Client: The target, a Bacillales polysaccharide deacetylase, presents aromatic and methionine side chains among acidic groups and exposed backbone. How can a minibinder cover the greasy parts while satisfying the polar ones?

The target sequence is: MIIHNLSPNKKSVTLTFDDGPSKVLPQLLDILKHHEVQATFFWQSRLLYAARPWRRVLDDGHVIGTHSFKHRNLLQLSYEEQYEDIQKSVTHIESTTGTPIIYFRPPFGNFNADTVKAANALGLTTIMWRIASMDWELKNNPDQIIQYVVDNLEDGAIILLHELEQTVTILPQLIQAIKKQGYHFSVLQNKK

The starting binder is: MSEVEKKFRRVMLEGNGFTSETFRALLRRYKREYGENVDEQEFIKFLFKAYARFLEDFSEALQ

Modelled complex:
């Protein structure tokens, strides 16, 4: 199953952050807490270790999904190699955090039938996006991140962001702009 | 389907990824098709719609 938007009927959107956990994670969590927003994080499991503030992520009501073990292009892998990479990522995150992992987002947005089949066999729902912030492209023009998101808001939209310094810089203004359009924030449901 | 959308689908199916290089290549193709002075906001809107269509078609084909 592939999901790229939700169907809430109360003007809500979902912030998602790929490629963490990173050194900017504490700053992202501070901003989200201050604005009373919960989000969903897709982590590369190789970047997760005990000193990352994963407890705070869970305690603050955020959701953790996997973004593979080390961000390989899965289409270069066989089905079995994709399954093993994704399984390794889930096992590591679950063993470190104790939270069940039920959401997967493929690296680079690259997937084929084998990718979705492997994720399904591991009990994962594949999550894409409706709106890409383009934050990875906009280090030198971070205000444009806000424009790309706000001009395309729709109810149920899943918004792709990354754990990046430019994203930290604009996140307070992005949250305020989304609220000003009458939207609320949701997370992917953490349980079956 | 426009030539830009066909290229976008090839990029996704071939596993080149949705990267900075891919974004810039798609924007260049969009400008060739629609003019050098096109609004990047219109390109972004086009891209998000094309992506949604791709995902819906892919999901149906996985049946």

Consultant: We can compare each variant with the running best, initially that binder. All structures and binding effects are predictions and may be mistaken.

Client: What does Tyr51→Asn do in the binder's third helix?

Consultant: It ranks far worse. Tyr51 rests against the target's Met128 and Trp129, which a small amide probably cannot cover. The variant has no reliable placement, so its contacts are unknown.

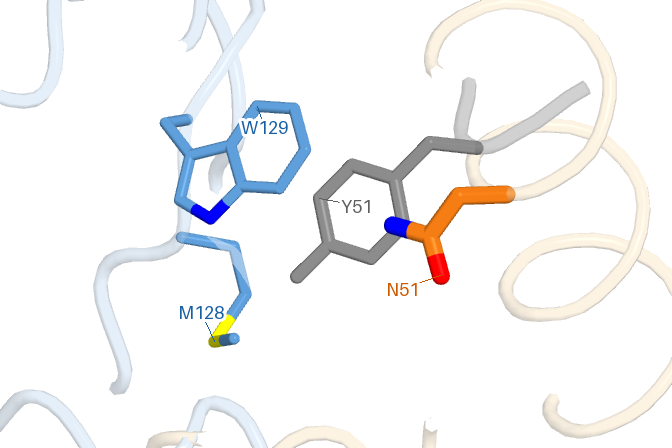
Tyr51→Asn is overlaid on the earlier pose, with the old side chain gray, the new one orange, and target Met128 and Trp129 blue. Dashes in these pictures mark polar contacts in a single prediction; a bond that most other predictions lack is treated as absent in the text.

Client: And Gly15→Glu in the loop, with Gln41→Arg in helix 3?

Consultant: Predicted affinity is much lower. Gly15's backbone hydrogen-bonds to target Asn73 and Asn110, while Gln41 touches target Tyr148. The new arrangement is uncertain, and this pair alone cannot assign blame.

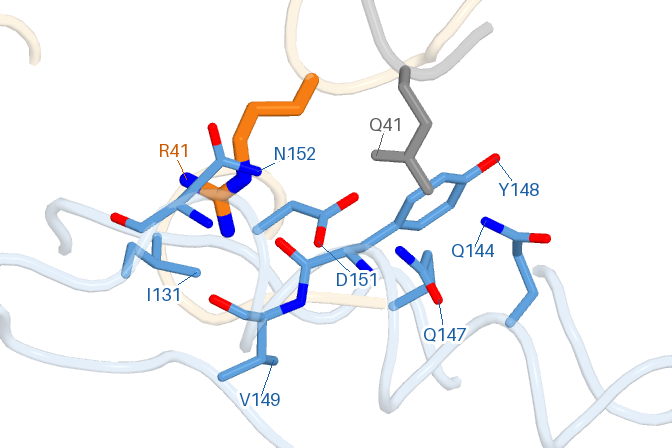
Gln41→Arg is overlaid on the earlier pose near target Gln147, Tyr148 and Asp151.

Client: What about Ser20→Asp in helix 2?

Consultant: It is predicted to destabilize the complex greatly. Serine hydrogen-bonds to target Trp136 and Glu137. No dependable pose emerges, but aspartate would plausibly repel that glutamate.

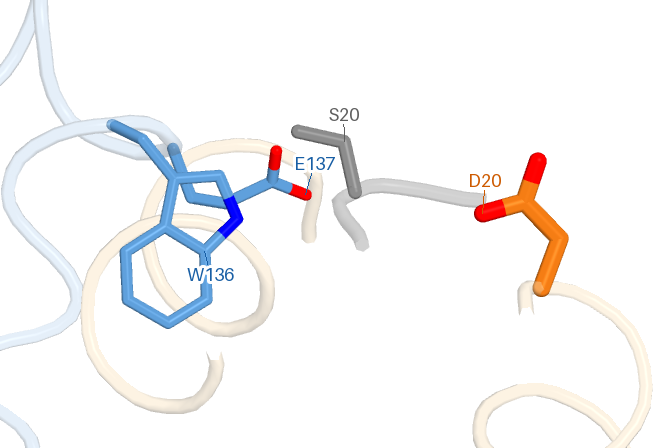
Ser20→Asp is overlaid on the earlier pose beside target Trp136 and Glu137.

Client: How does Gln41→Arg fare alone?

Consultant: It ranks better and becomes the running best. Where glutamine touches target Tyr148, arginine lies against target Gln147 and forms a salt bridge with Asp151. This also implicates Gly15→Glu in the earlier pair's loss.

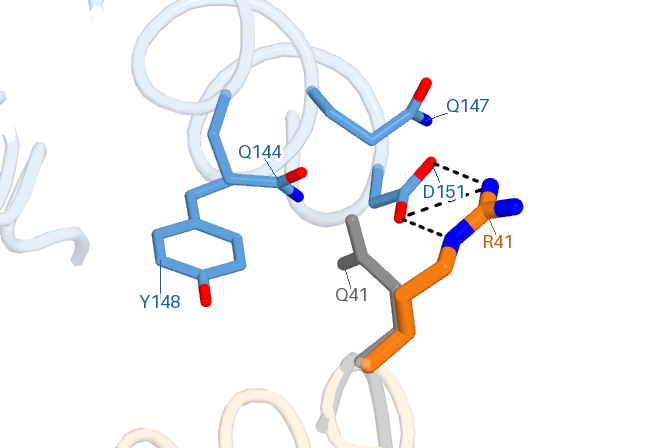
Gln41→Arg appears with target Gln147, Tyr148 and Asp151.

Client: What about Gly15→Gln with Glu40→Arg?

Consultant: The modelled interaction gets much weaker. The replacements alter the hydrogen-bonded loop glycine and a helix 3 glutamate that bonds to target Tyr148 in the starting design. No trustworthy placement results, and either could be responsible.

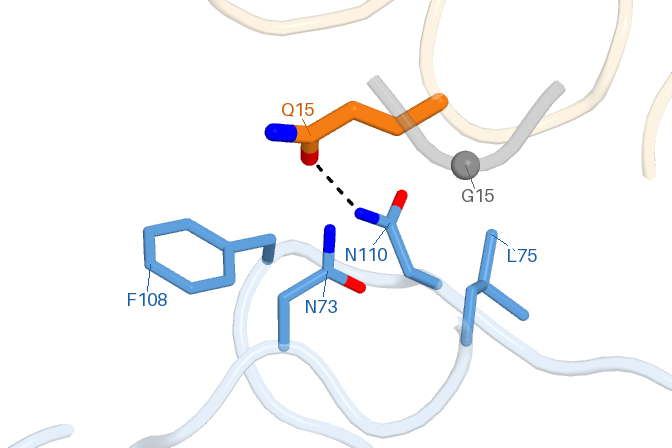
Gly15→Gln appears with target Asn73 and Asn110.

Client: And Leu55→Trp in helix 3?

Consultant: The ranking is about the same, so leucine stays. Both side chains contact target His4, Phe111 and Met128. The larger ring finds no new partners, and binder Phe54 loses its contact with target Phe111.

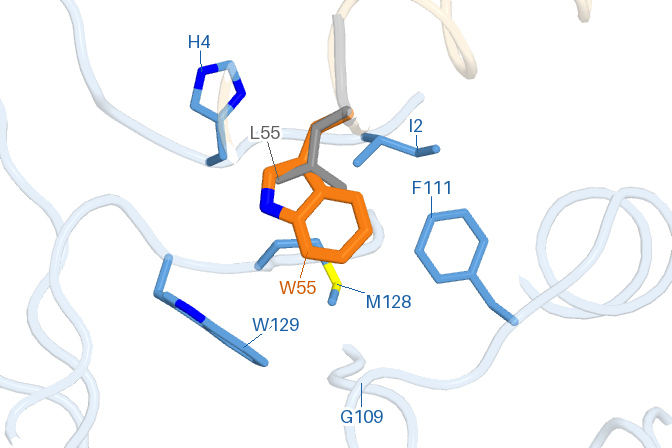
Leu55→Trp is shown among target His4, Phe111 and Met128.

Client: What does Ser20→Glu do?

Consultant: Predicted affinity is lower. Serine's hydrogen bonds give way to a carboxylate pressed against target Glu137. Repulsion between like charges would fit both acidic replacements here.

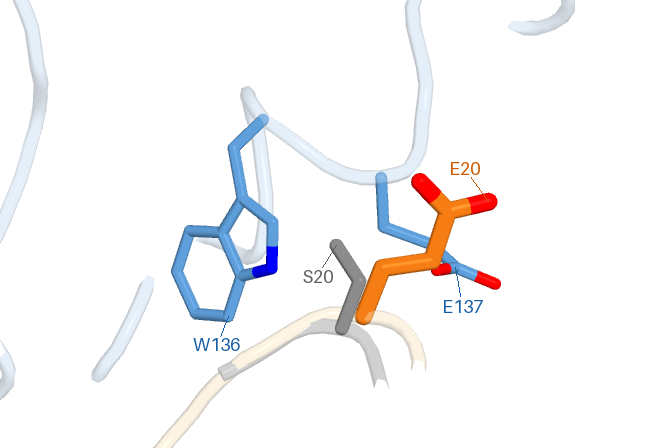
Ser20→Glu appears beside target Trp136 and Glu137.

Client: How about Phe48→His with Ala52→Thr, both in helix 3?

Consultant: Predicted affinity hardly moves, and neither is kept. Histidine retains phenylalanine's contacts with target Ile131, Ala132 and Asn152, adding hydrogen bonds to Asn152 and the Ala132 backbone. It loses the target's Trp129 contact and Arg130 bond, so gains and losses may cancel. Either residue at binder position 52 only grazes the target.

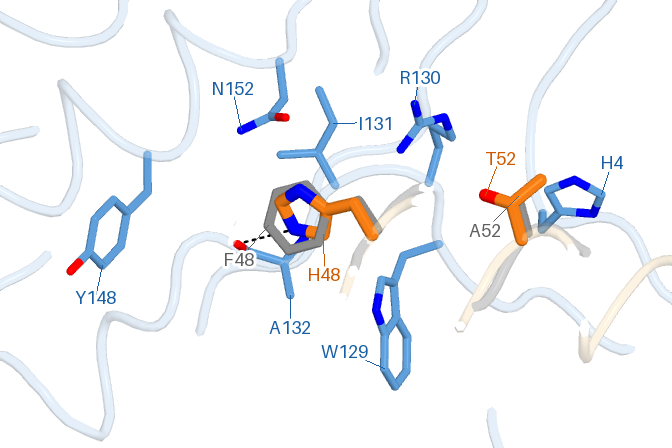
Phe48→His and Ala52→Thr appear with target Trp129, Arg130, Ala132 and Asn152.

Client: And Gly17→Phe in the loop?

Consultant: It ranks about level, so glycine remains. The backbone bond to target Asn110 fades to a glancing contact, while binder Phe18 gains a backbone bond to target Trp136, perhaps compensating.

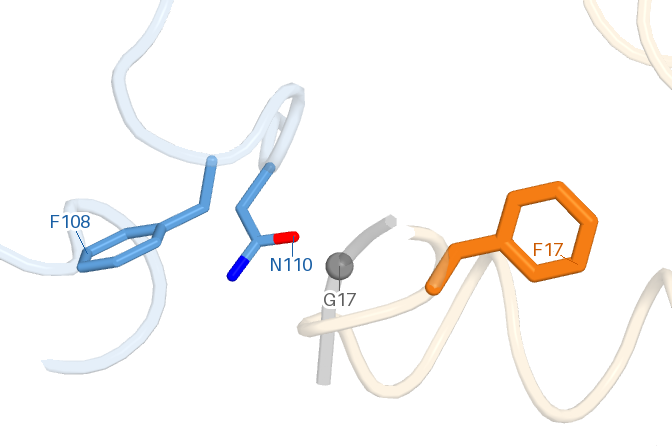
Gly17→Phe is shown near target Phe108 and Asn110.

Client: What about Gly15→Tyr?

Consultant: It ranks far worse. The backbone bonds to target Asn73 and Asn110 disappear, and tyrosine merely brushes Gly109 and Asn110. Binder Phe48 and Phe54 also lose contacts. Every variant replacing Gly15 suffers, suggesting that the loop needs glycine's small size or backbone freedom.

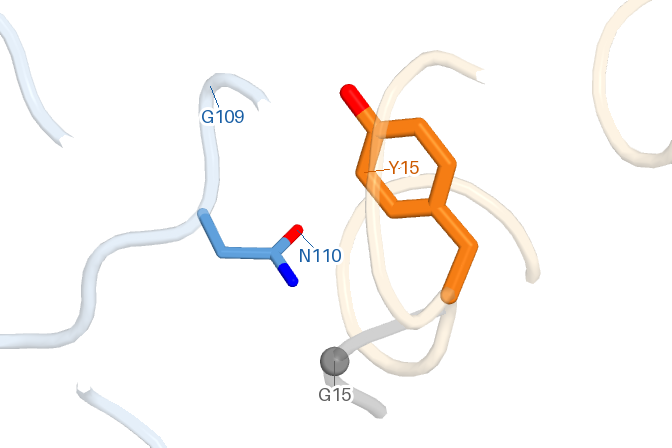
Gly15→Tyr appears near target Gly109 and Asn110, with the old binder overlaid on the new pose.

Client: How does Phe48→Asn fare?

Consultant: It is predicted to stabilize the complex and joins Arg41 in the running best. Asparagine gives up the ring's packing, keeps the backbone bond to target Arg130 and bonds to the backbone of target Ala132. Binder Arg41 and Ile44 gain contacts with target Tyr148 and Met134, respectively. Histidine also reaches Ala132, so that bond alone cannot explain the gain; the smaller amide may let the helix settle better.

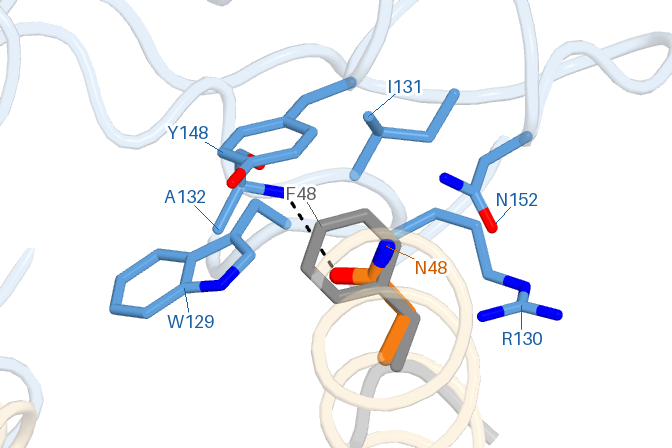
Phe48→Asn is shown with target Trp129, Arg130 and Ala132.

Client: And Tyr51→His with Phe54→Met?

Consultant: The modelled interaction gets stronger, and both carry forward. His51 preserves packing against target Met128 and Trp129 and adds a hydrogen bond to the latter's backbone. Met54 touches target Phe111, as phenylalanine does. Binder Met12 and Leu13 gain contacts with that residue too, while bonds to target Asn110 rearrange and binder Leu62 leaves target Ala113. Neither replacement can take sole credit.

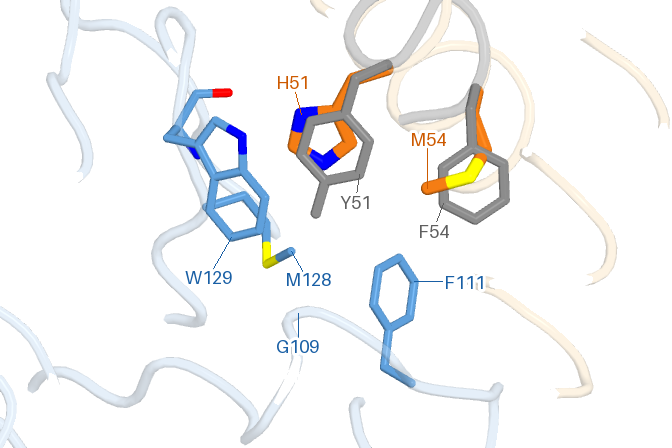
Tyr51→His and Phe54→Met appear with target Phe111, Met128 and Trp129.

Client: What does Arg41→Ala do?

Consultant: Predicted affinity is essentially unchanged, and arginine stays. Alanine loses the salt bridge to target Asp151 and scarcely reaches Gln147 or Tyr148. The contacts do not explain this tolerance, which cautions against crediting the salt bridge for arginine's advantage over glutamine.

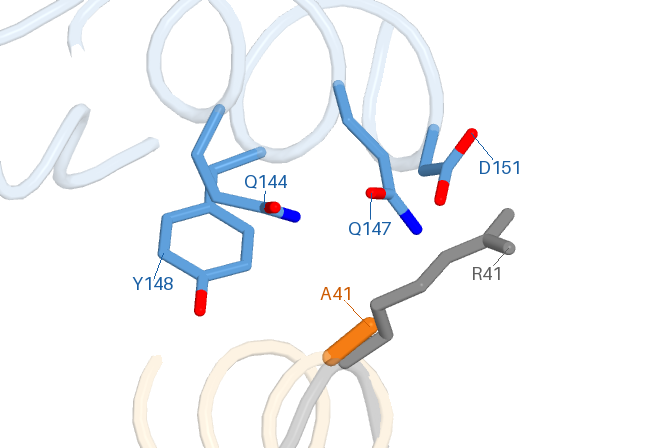
Arg41→Ala is shown with target Gln147, Tyr148 and Asp151.

Client: What about Gly17→His with His51→Val?

Consultant: The pair is predicted to destabilize the complex severely. Valine loses histidine's hold on target Met128 and Trp129, and the binder shifts. Its position 17, previously at the fringe, now engages target Phe111 through packing and a backbone bond, while binder Met12 and Leu13 let go. A missing ring would fit the Tyr51→Asn result, but the two replacements are not separated.

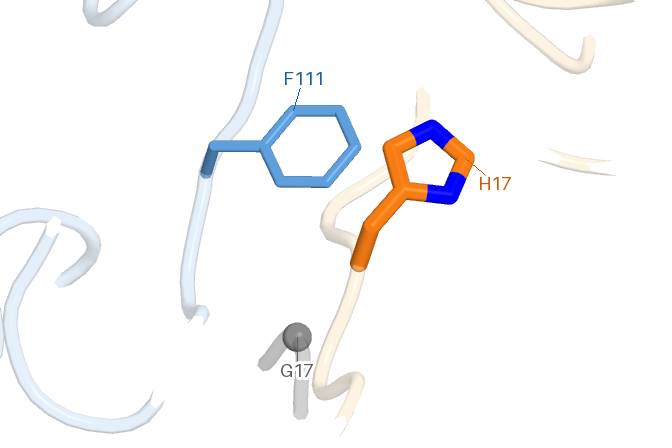
Gly17→His appears beside target Phe111, with the old binder overlaid on the new pose.

Client: And Ala25→Arg in helix 2?

Consultant: The modelled interaction holds steady, and the replacement is not kept. Neither side chain makes lasting contact with the target, which probably explains the indifference.

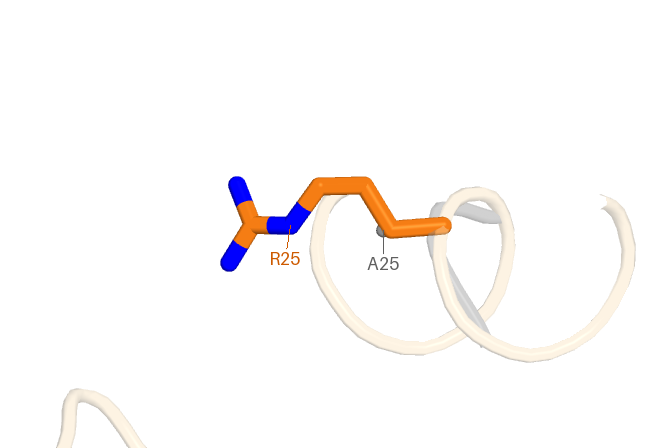
Ala25→Arg is shown with no target residue close enough to draw.

Client: How about Met12→Ser in helix 1, with Phe58→Trp in helix 3?

Consultant: That ranks much worse. Serine loses methionine's packing against target Gly109 and its backbone bond with Phe111. Tryptophan keeps target Phe111, Asn112 and Ala113 but loses Ile2 and Val116, which binder Leu62 picks up. Either replacement could be loosening this patch.

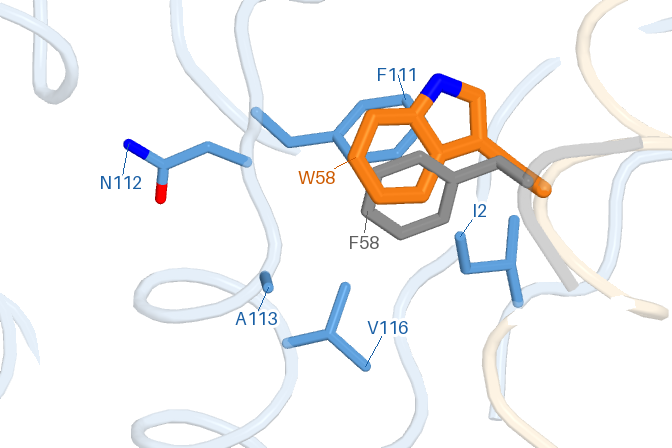
Phe58→Trp appears among target Ile2, Phe111, Asn112, Ala113 and Val116.

Client: Which design ranks best overall?

Consultant: The one combining Gln41→Arg, Phe48→Asn, Tyr51→His and Phe54→Met. It ranks far better than the start, and its interface is confidently predicted.

Its sequence is: MSEVEKKFRRVMLEGNGFTSETFRALLRRYKREYGENVDEREFIKFLNKAHARMLEDFSEALQ

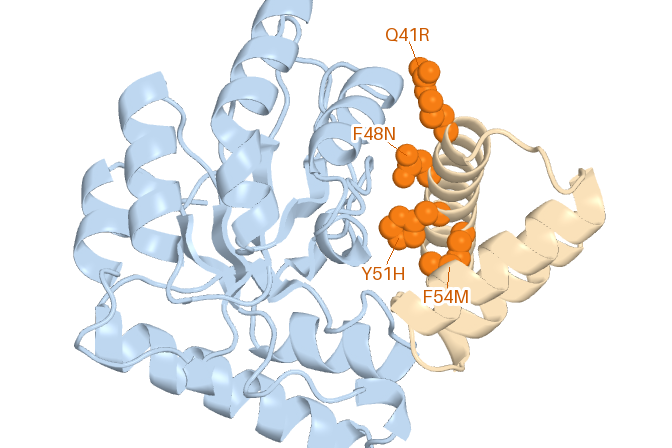
The whole complex shows the target in pale blue and the binder in pale orange, with side chains that differ from the start as orange spheres.

Client: So what does this target want from a binder?

Consultant: The predictions favor hydrophobic cover combined with hydrogen bonds to exposed target backbone. On the binder, that means a small amide at 48 and a ring at 51, with histidine there alongside Met54 ranking best. Binder Met12, Leu13, Met54, Leu55 and Phe58 surround target Phe111, while binder Phe18, Phe23 and Ile44 cover target Met134, though most are not tested individually.

The predictions also favor glycine at binder position 15 and a neutral hydrogen bonder, serine, at 20, near the salt bridge from binder Arg24 to target Glu137. Position 41 accepts arginine or alanine, and extra bulk at 17, 25 or 55 offers no predicted gain. They argue against side chains at 15, acids at 20, small ringless residues at 51, and combining Ser12 with Trp58.